Interviewer: The target is an HTH iclR-type domain-containing protein from Myxococcota: MTTHKRTTSEEAIALLGSVHELSRANLPIDLGVLAGRLGWGVGRVIRVLSHLEKKGLADRGRCRLSLAGLAVATMLEASRATAAA

The starting nanobody, numbered sequentially along its chain, is: QVQLQQSGGGLVQAGGSLRLSCAASGRTSSIVEMGWFRQAPGKEREFVGGIKTSNGRTTYADSVRGRFTISRDDAKATVYLQMNSLKPEDTAVYYCATLNEYYVGGGPVYDVIWGQGTQVTVSS

Here is the predicted structure of the unmutated complex.
């Protein structure tokens, strides 16, 4: 069986949210921490982070969001806060 | 820690131009990206454009591409937003922002510092 996995919007949203949450908590961010939080293998984290980088939303080498990525993550955070109430 | 001071802004006729400035002071070596956001009444704050400090690469929102230009003076830790061909829908409070990277033991973290905002009003 051969599958070539494409990055979904749901994966991109989840990774953006995790990076944003760690940043707000002033916690270190690396591939292992993100993989653990998301329940993903490190390879999946790299693929999704690379996808975000192509969209201008992240910096893969620094494992962080761009300013554009932060804008998206902040909007997602507002949606989650409303749903959690 | 980084402090931001914005300048520029004001009232301008449609089709006109304005230039905004944002000067960073303090721990400016922590800045990895500088950029601009805007917030119109009743709308979410939206990204306008940014410039990376490492290589000068710029990114723009589609709504402003070709009309707005971001530039940076490395020596002064200052970013500029040149706004041309202004439209009434560009009316908003414009915020400068910096993305800052810090190291705290286990690896890098980052934070965003916001400027105070400046009103831009484009009349018909």
């Amino acid at each position: 069986m051969t599958t070539h996995k494409r990055t979904t919007s749901e994966e991109a949203i989840a990774l953006l949210g995790s990076v944003h949450e760690l940043s707000r908590a002033n916690l270190p961010i690396d591939l292992g921490v993100l993989a653990g939080r998301l329940g993903w293998g490190v390879g999946r984290v790299i693929r999704v982070l690379s996808h975000l980088e192509k969209k201008g939303l992240a910096d893969r080498g620094r494992c962080r969001l761009s300013l554009a990525g932060l804008a998206v993550a902040t909007m997602l955070e507002a949606s989650r806060a409303t749903a959690a109430a | 820690q980084v402090q931001l001071q914005q300048s520029g802004g004001g009232l301008v006729q449609a089709g006109g131009s304005l230039r905004l400035s944002c000067a960073a002071s303090g721990r400016t070596s922590s800045i990895v990206e500088m950029g601009w956001f805007r917030q119109a009444p009743g709308k979410e704050r939206e990204f306008v454009g940014g410039i990376k400090t490492s290589n000068g690469r710029t990114t723009y929102a589609d709504s402003v591409r070709g009309r707005f230009t971001i530039s940076r003076d490395d020596a002064k830790a200052t970013v500029y937003l040149q706004m041309n061909s202004l439209k009434p829908e560009d009316t908003a409070v414009y915020y400068c922002a910096t993305l800052n990277e810090y190291y705290v033991g286990g690896g890098p973290v980052y934070d965003v510092i916001w400027g105070q905002g400046t009103q831009v009003t484009v009349s018909s």

Designer: All structures and binding outcomes here are predictions, with nothing measured in a laboratory.

Interviewer: What does p.Glu33Arg do in the nanobody's CDR1?

Designer: Glu33 lies against target Leu67 and hydrogen-bonds to its backbone. The substitution is expected to reduce affinity, so the starting design remains the incumbent. No reliable complex emerges, perhaps because arginine cannot accept that hydrogen bond and brings positive charge near target Arg64.

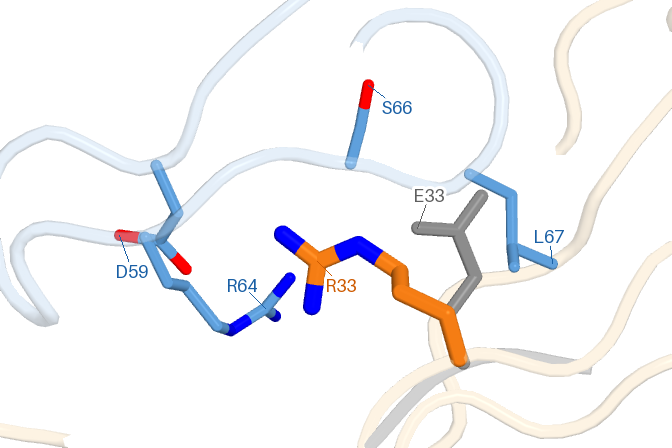
Substitution p.Glu33Arg is overlaid on the earlier pose near Asp59, Arg64, Ser66 and Leu67, with the old side chain gray, the new one orange and target residues blue. Each close-up shows one of several predicted models, with close polar atoms joined by dashes; the description keeps to bonds found in a majority of the models.

Interviewer: How about p.Glu33Ile, p.Leu99Met, p.Gly106Pro and p.Pro108Lys together?

Designer: Besides Glu33's hold on Leu67, these involve three CDR3 residues. Leu99 rests on target Arg64, Ser66 and Leu67, Gly106 grazes Pro28, and Pro108 makes a backbone hydrogen bond with Ile29. The variant is far less likely to bind, by the model, and is dropped. It has no dependable placement, and the four effects cannot be separated.

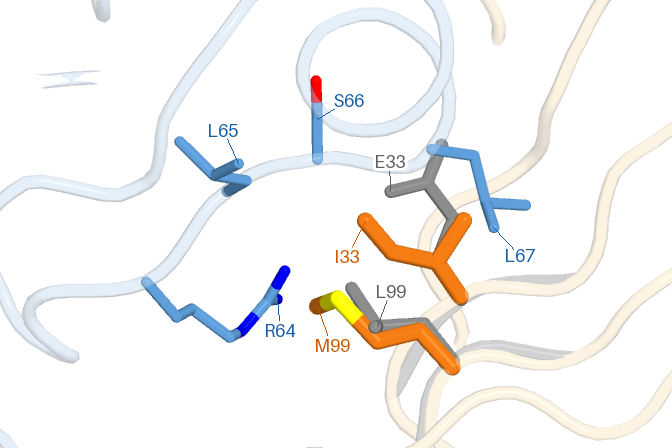
Substitutions p.Leu99Met and p.Glu33Ile are overlaid on the earlier pose beside target residues Arg64 to Leu67.

Interviewer: And p.Gly35Tyr?

Designer: Gly35, in CDR1, only brushes target Leu67. A large loss of affinity is expected, and glycine stays. The binding arrangement becomes uncertain. Having no side chain, glycine probably leaves room for Leu67 that a tyrosine ring would fill.

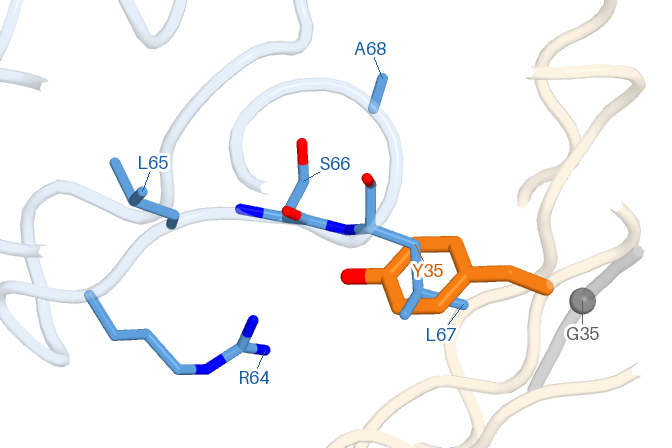
Substitution p.Gly35Tyr is overlaid on the earlier pose beside target residues Arg64 to Ala68.

Interviewer: What comes of combining p.Val32Pro, p.Glu33Asp, p.Gly107Tyr and p.Tyr110Arg?

Designer: Val32 in CDR1 and Tyr110 in CDR3 both lean on target Arg64, Glu33 holds Leu67, and Gly107 skims Pro28. By the model, binding is much less likely, so the incumbent stands. No convincing complex forms. Aspartate may be too short for the hydrogen bond, or the new arginine may repel Arg64, but neither is tested alone.

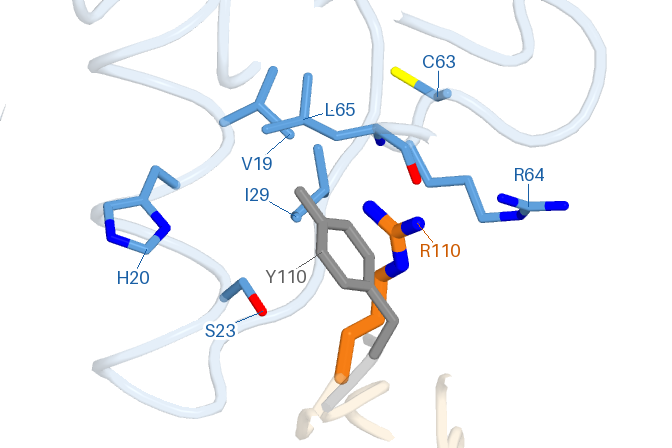
Substitution p.Tyr110Arg is overlaid on the earlier pose among target residues including His20, Ile29, Arg64 and Leu65.

Interviewer: What about p.Leu99Ile?

Designer: Leu99 sits against target Arg64, Ser66 and Leu67. The substitution is expected to enhance affinity, and this becomes the incumbent. Ile99 keeps Ser66 and Leu67 but leaves Arg64. Nanobody Lys52 gains a salt bridge with target Asp59, Ala97 meets Leu67, and Tyr110 reaches Arg62. Meanwhile Val32 loses Arg64, and Val109 loses Asn26 and Pro28. Branching closer to the backbone may let the surfaces settle together differently while keeping this position hydrophobic.

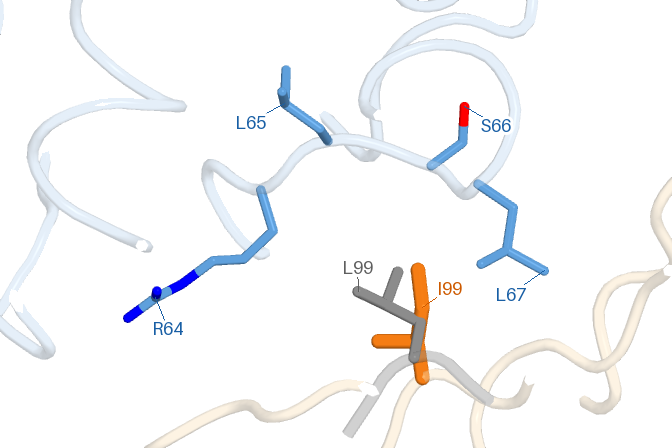
Substitution p.Leu99Ile is shown beside target residues Arg64 to Leu67.

Interviewer: How does p.Glu101Leu fare in CDR3?

Designer: Glu101 touches target Arg62 and forms a salt bridge with it. Leucine makes the design far less likely to bind, by the model, and is not kept. It finds no lasting partner, and the nanobody shifts. Its Val109 regains target Asn26, but Ala97 leaves Leu67 and Arg57 loses a hydrogen bond to the backbone of Glu53. The charge pair apparently helps position the whole interface.

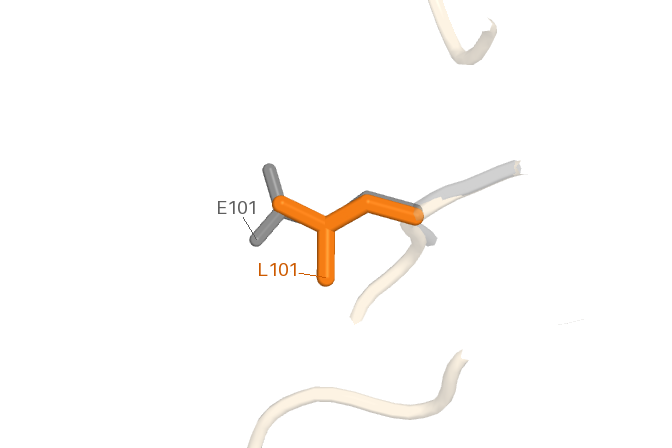
Substitution p.Glu101Leu is shown with the old binder overlaid on the new pose and no target residue near enough to draw.

Interviewer: And p.Ala97Gln?

Designer: Ala97, at the base of CDR3, contacts target Leu67. Affinity is expected to fall sharply, so alanine is retained. The nanobody cannot be placed reliably. A methyl group suits a close hydrophobic contact, whereas glutamine is probably too long and polar.

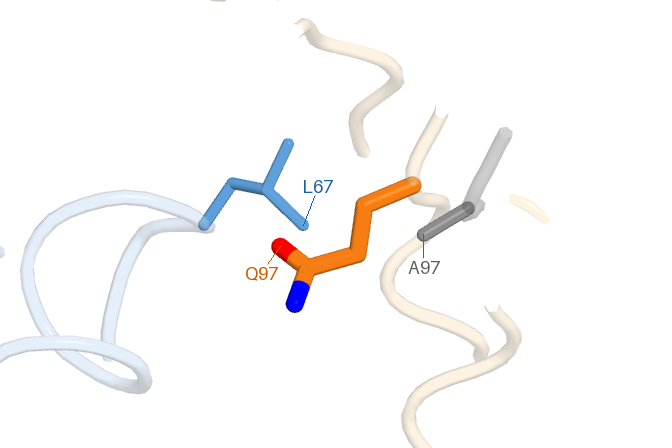
Substitution p.Ala97Gln is shown beside target Leu67.

Interviewer: What happens with p.Glu33Lys, p.Lys52Ile, p.Thr59Trp and p.Ala97Asn?

Designer: Glu33 now touches target Ser66 as well as Leu67, and Ala97 also meets Leu67. In CDR2, Lys52 pairs with target Asp59, while Thr59 lightly touches Gly56 and Ala68. The model makes this set much less likely to bind, and it is discarded. No trustworthy complex results. Lost polar bonds and added bulk could both contribute.

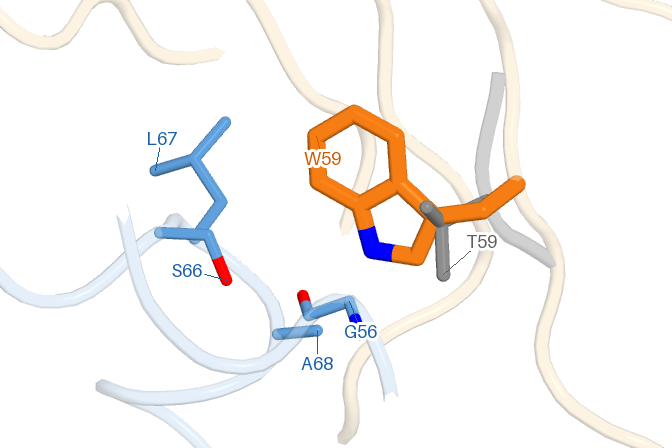
Substitution p.Thr59Trp is overlaid on the earlier pose near target Gly56, Ser66, Leu67 and Ala68.

Interviewer: What does p.Glu33Ile do by itself?

Designer: It replaces the glutamate that lies along target Ser66 and Leu67 and bonds to the latter's backbone. It is expected to reduce affinity greatly, leaving the incumbent in place. The pose is again unresolved. Isoleucine cannot hydrogen-bond through its side chain, which suggests that hydrophobic contact alone is insufficient here.

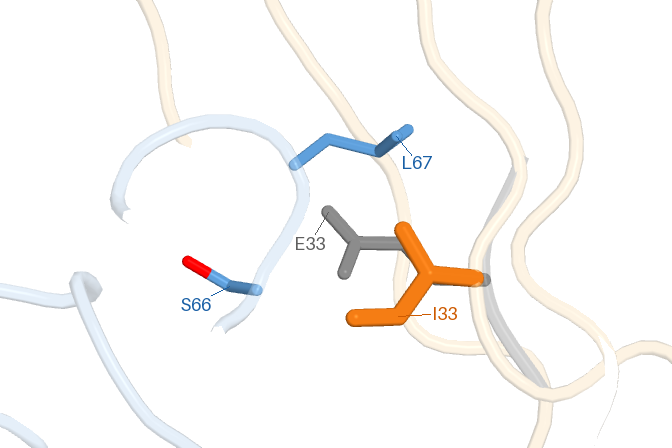
Substitution p.Glu33Ile is overlaid on the earlier pose beside target Ser66 and Leu67.

Interviewer: How about p.Lys52Arg?

Designer: Lys52 makes the salt bridge to target Asp59. With arginine, the nanobody is more likely to bind, by the model, giving a new incumbent. Arg52 lies against Asp59, forms a salt bridge with Glu53 and hydrogen-bonds to the backbone of Ala58. Its broad guanidinium group probably helps by engaging several partners on this acidic patch.

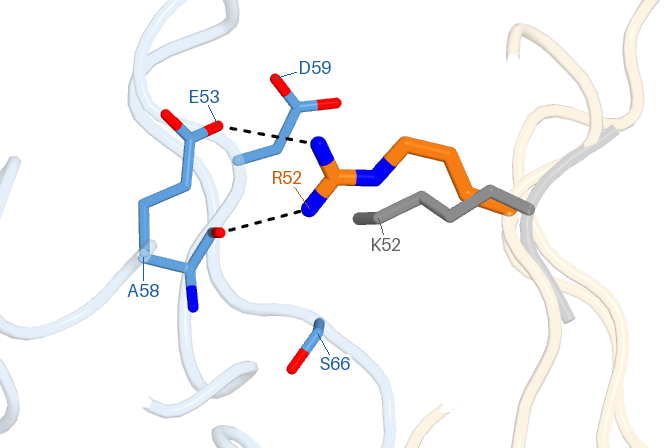
Substitution p.Lys52Arg is shown with target Glu53, Ala58, Asp59 and Ser66.

Interviewer: And p.Ser54Asp, also in CDR2?

Designer: Ser54 has no consistent contact with the target. Expected affinity is essentially unchanged, so the incumbent stays. Asp54 pairs with target Arg62 but sits near the like-charged Asp59. Nanobody Arg52 gains a salt bridge to Asp59, yet approaches Arg62 and loses its bond to Ala58, while Val32 returns to Arg64. The gains and costs seem to cancel.

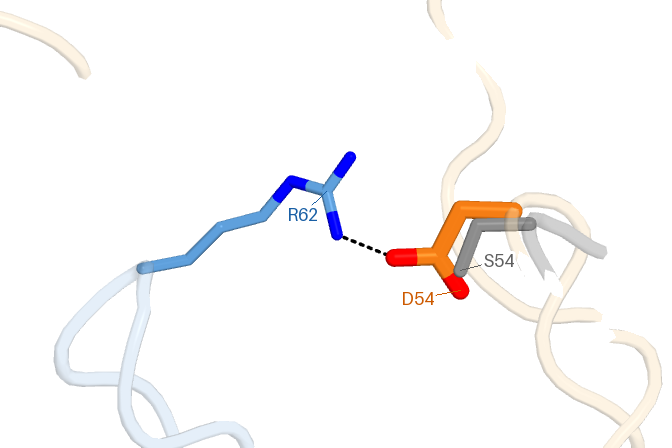
Substitution p.Ser54Asp is shown beside target Arg62.

Interviewer: What if p.Ser54Asp comes with p.Gly107Tyr, p.Asp111Pro and p.Val112Ile?

Designer: Ser54, Gly107 and Asp111 make no sustained target contacts in the incumbent, and Val112 just grazes target Leu67 and Leu70. Together the substitutions are expected to enhance affinity, and all four are carried forward. Tyr107 rests on target Pro28 and hydrogen-bonds to the backbone of Asn26, Ile112 settles against Leu70, and Pro111 stays clear of the target. Asp54 brings the same rearrangements as before. Since it is neutral alone, the CDR3 changes probably matter, though none can be credited individually.

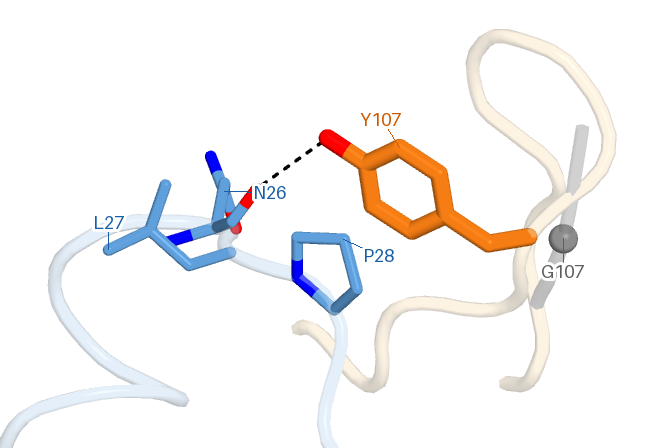
Substitution p.Gly107Tyr is shown beside target Asn26, Leu27 and Pro28.

Interviewer: How do p.Val32Glu, p.Glu33Met, p.Arg57Tyr and p.Val109Thr fare together?

Designer: Val32 touches target Arg62 and Arg64, and Glu33 now adds a salt bridge with Arg64 to its earlier contacts. Arg57 in CDR2 bonds to the backbones of Glu53 and Lys54, and Val109 touches Asn26. Binding becomes far less likely, by the model, and the set is rejected. No clear pose remains. Losing Glu33 might be enough, but the others could contribute.

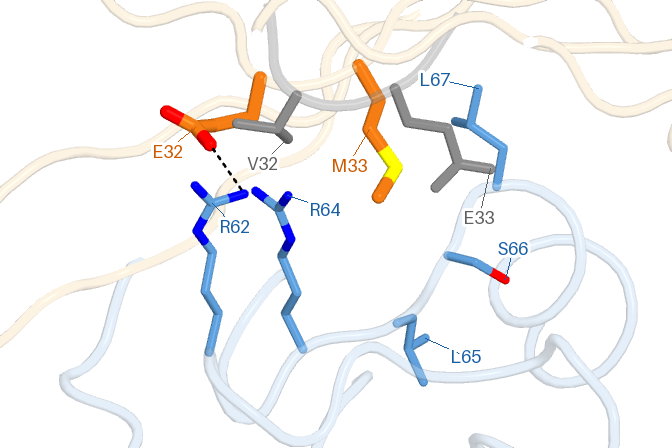
Substitutions p.Glu33Met and p.Val32Glu are shown near target Arg62, Arg64, Ser66 and Leu67.

Interviewer: And p.Glu33Pro alone?

Designer: Glu33 ties together target Arg64, Ser66 and Leu67. A steep drop in affinity is expected, so glutamate stays. There is no credible docking arrangement. Like arginine and isoleucine, proline offers neither a negative charge nor a side-chain acceptor, and it may also strain the backbone.

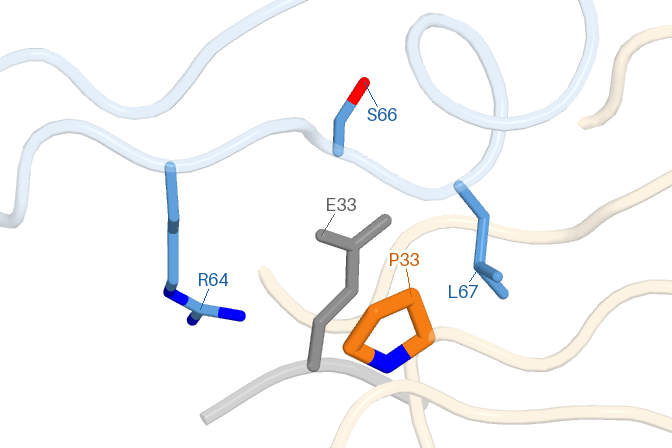
Substitution p.Glu33Pro is shown beside target Arg64, Ser66 and Leu67.

Interviewer: What about p.Tyr110Phe?

Designer: Tyr110 lies against target Arg62 and Arg64. The variant is about as likely to bind, by the model, and the incumbent keeps its tyrosine. Phe110 preserves both contacts, suggesting that the ring does the work and the hydroxyl adds little.

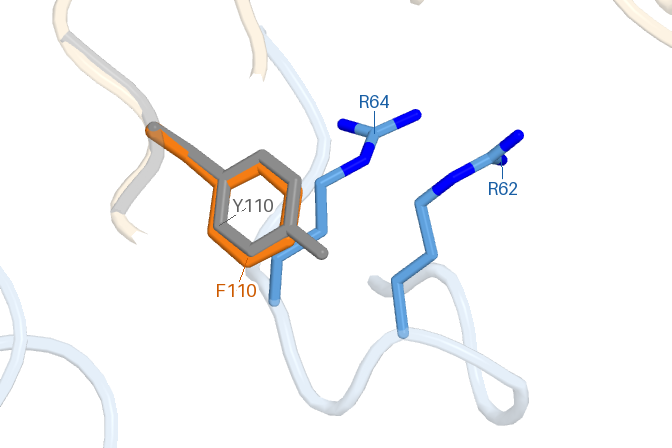
Substitution p.Tyr110Phe is shown with target Arg62 and Arg64.

Interviewer: What comes of p.Glu33His, p.Arg57Gln, p.Tyr107Asn and p.Ile112Phe?

Designer: On the target, Glu33 engages Arg64, Ser66 and Leu67, Arg57 bonds to Glu53 and Lys54, Tyr107 holds Asn26 and Pro28, and Ile112 touches Leu70. The combination is expected to reduce affinity substantially and is not adopted. His33 still touches Ser66 and Leu67 and bonds to Asp59, but lacks the salt bridge and the backbone bond. Gln57 keeps only Glu53, Asn107 loses steady contact, and Val32 and Ile99 part from Arg64. Phe112 adds Leu67, and nanobody Thr59 meets Gly56 and Ala68, but this extra packing apparently cannot offset the combined losses.

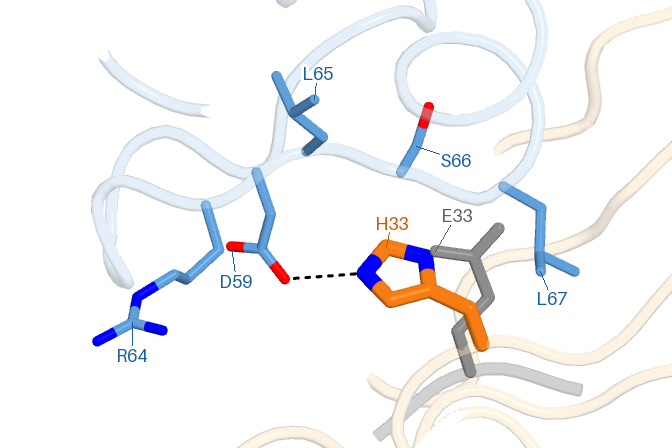
Substitution p.Glu33His is shown near target Asp59, Arg64, Ser66 and Leu67.

Interviewer: Which design is best overall?

Designer: The incumbent carrying p.Lys52Arg, p.Ser54Asp, p.Leu99Ile, p.Gly107Tyr, p.Asp111Pro and p.Val112Ile. By the model, it is far more likely to bind than the starting nanobody, and its interface is predicted with confidence.

Its sequence is: QVQLQQSGGGLVQAGGSLRLSCAASGRTSSIVEMGWFRQAPGKEREFVGGIRTDNGRTTYADSVRGRFTISRDDAKATVYLQMNSLKPEDTAVYYCATINEYYVGGYPVYPIIWGQGTQVTVSS

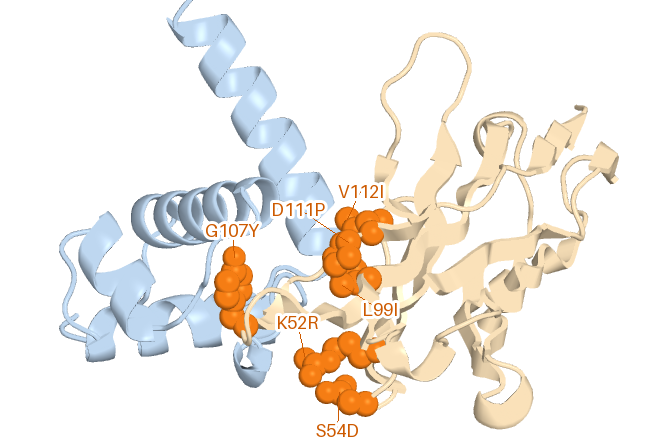
The whole final complex shows the target in pale blue and the binder in pale orange, with side chains that differ from the start as orange spheres.

Interviewer: So what does this target want from a binder?

Designer: The predictions favor a snug hydrophobic seat for target Leu67, built from the nanobody's framework Phe37 and Phe47 together with Ala97 and Ile99, with position 35 left as glycine. Around it they favor matched polar partners: Glu33 for target Arg64 and the Leu67 backbone, Glu101 for Arg62, and Arg52 for Glu53 and Asp59. Position 110 takes either tyrosine or phenylalanine against the two target arginines. Nanobody Arg57, Tyr107 and Ile112 extend the interface, though their separate contributions are untested.

The predictions disfavor replacing Glu33, making position 101 hydrophobic, or putting bulk at positions 35 and 97. They also suggest that a new salt bridge gains little when it brings like charges together nearby.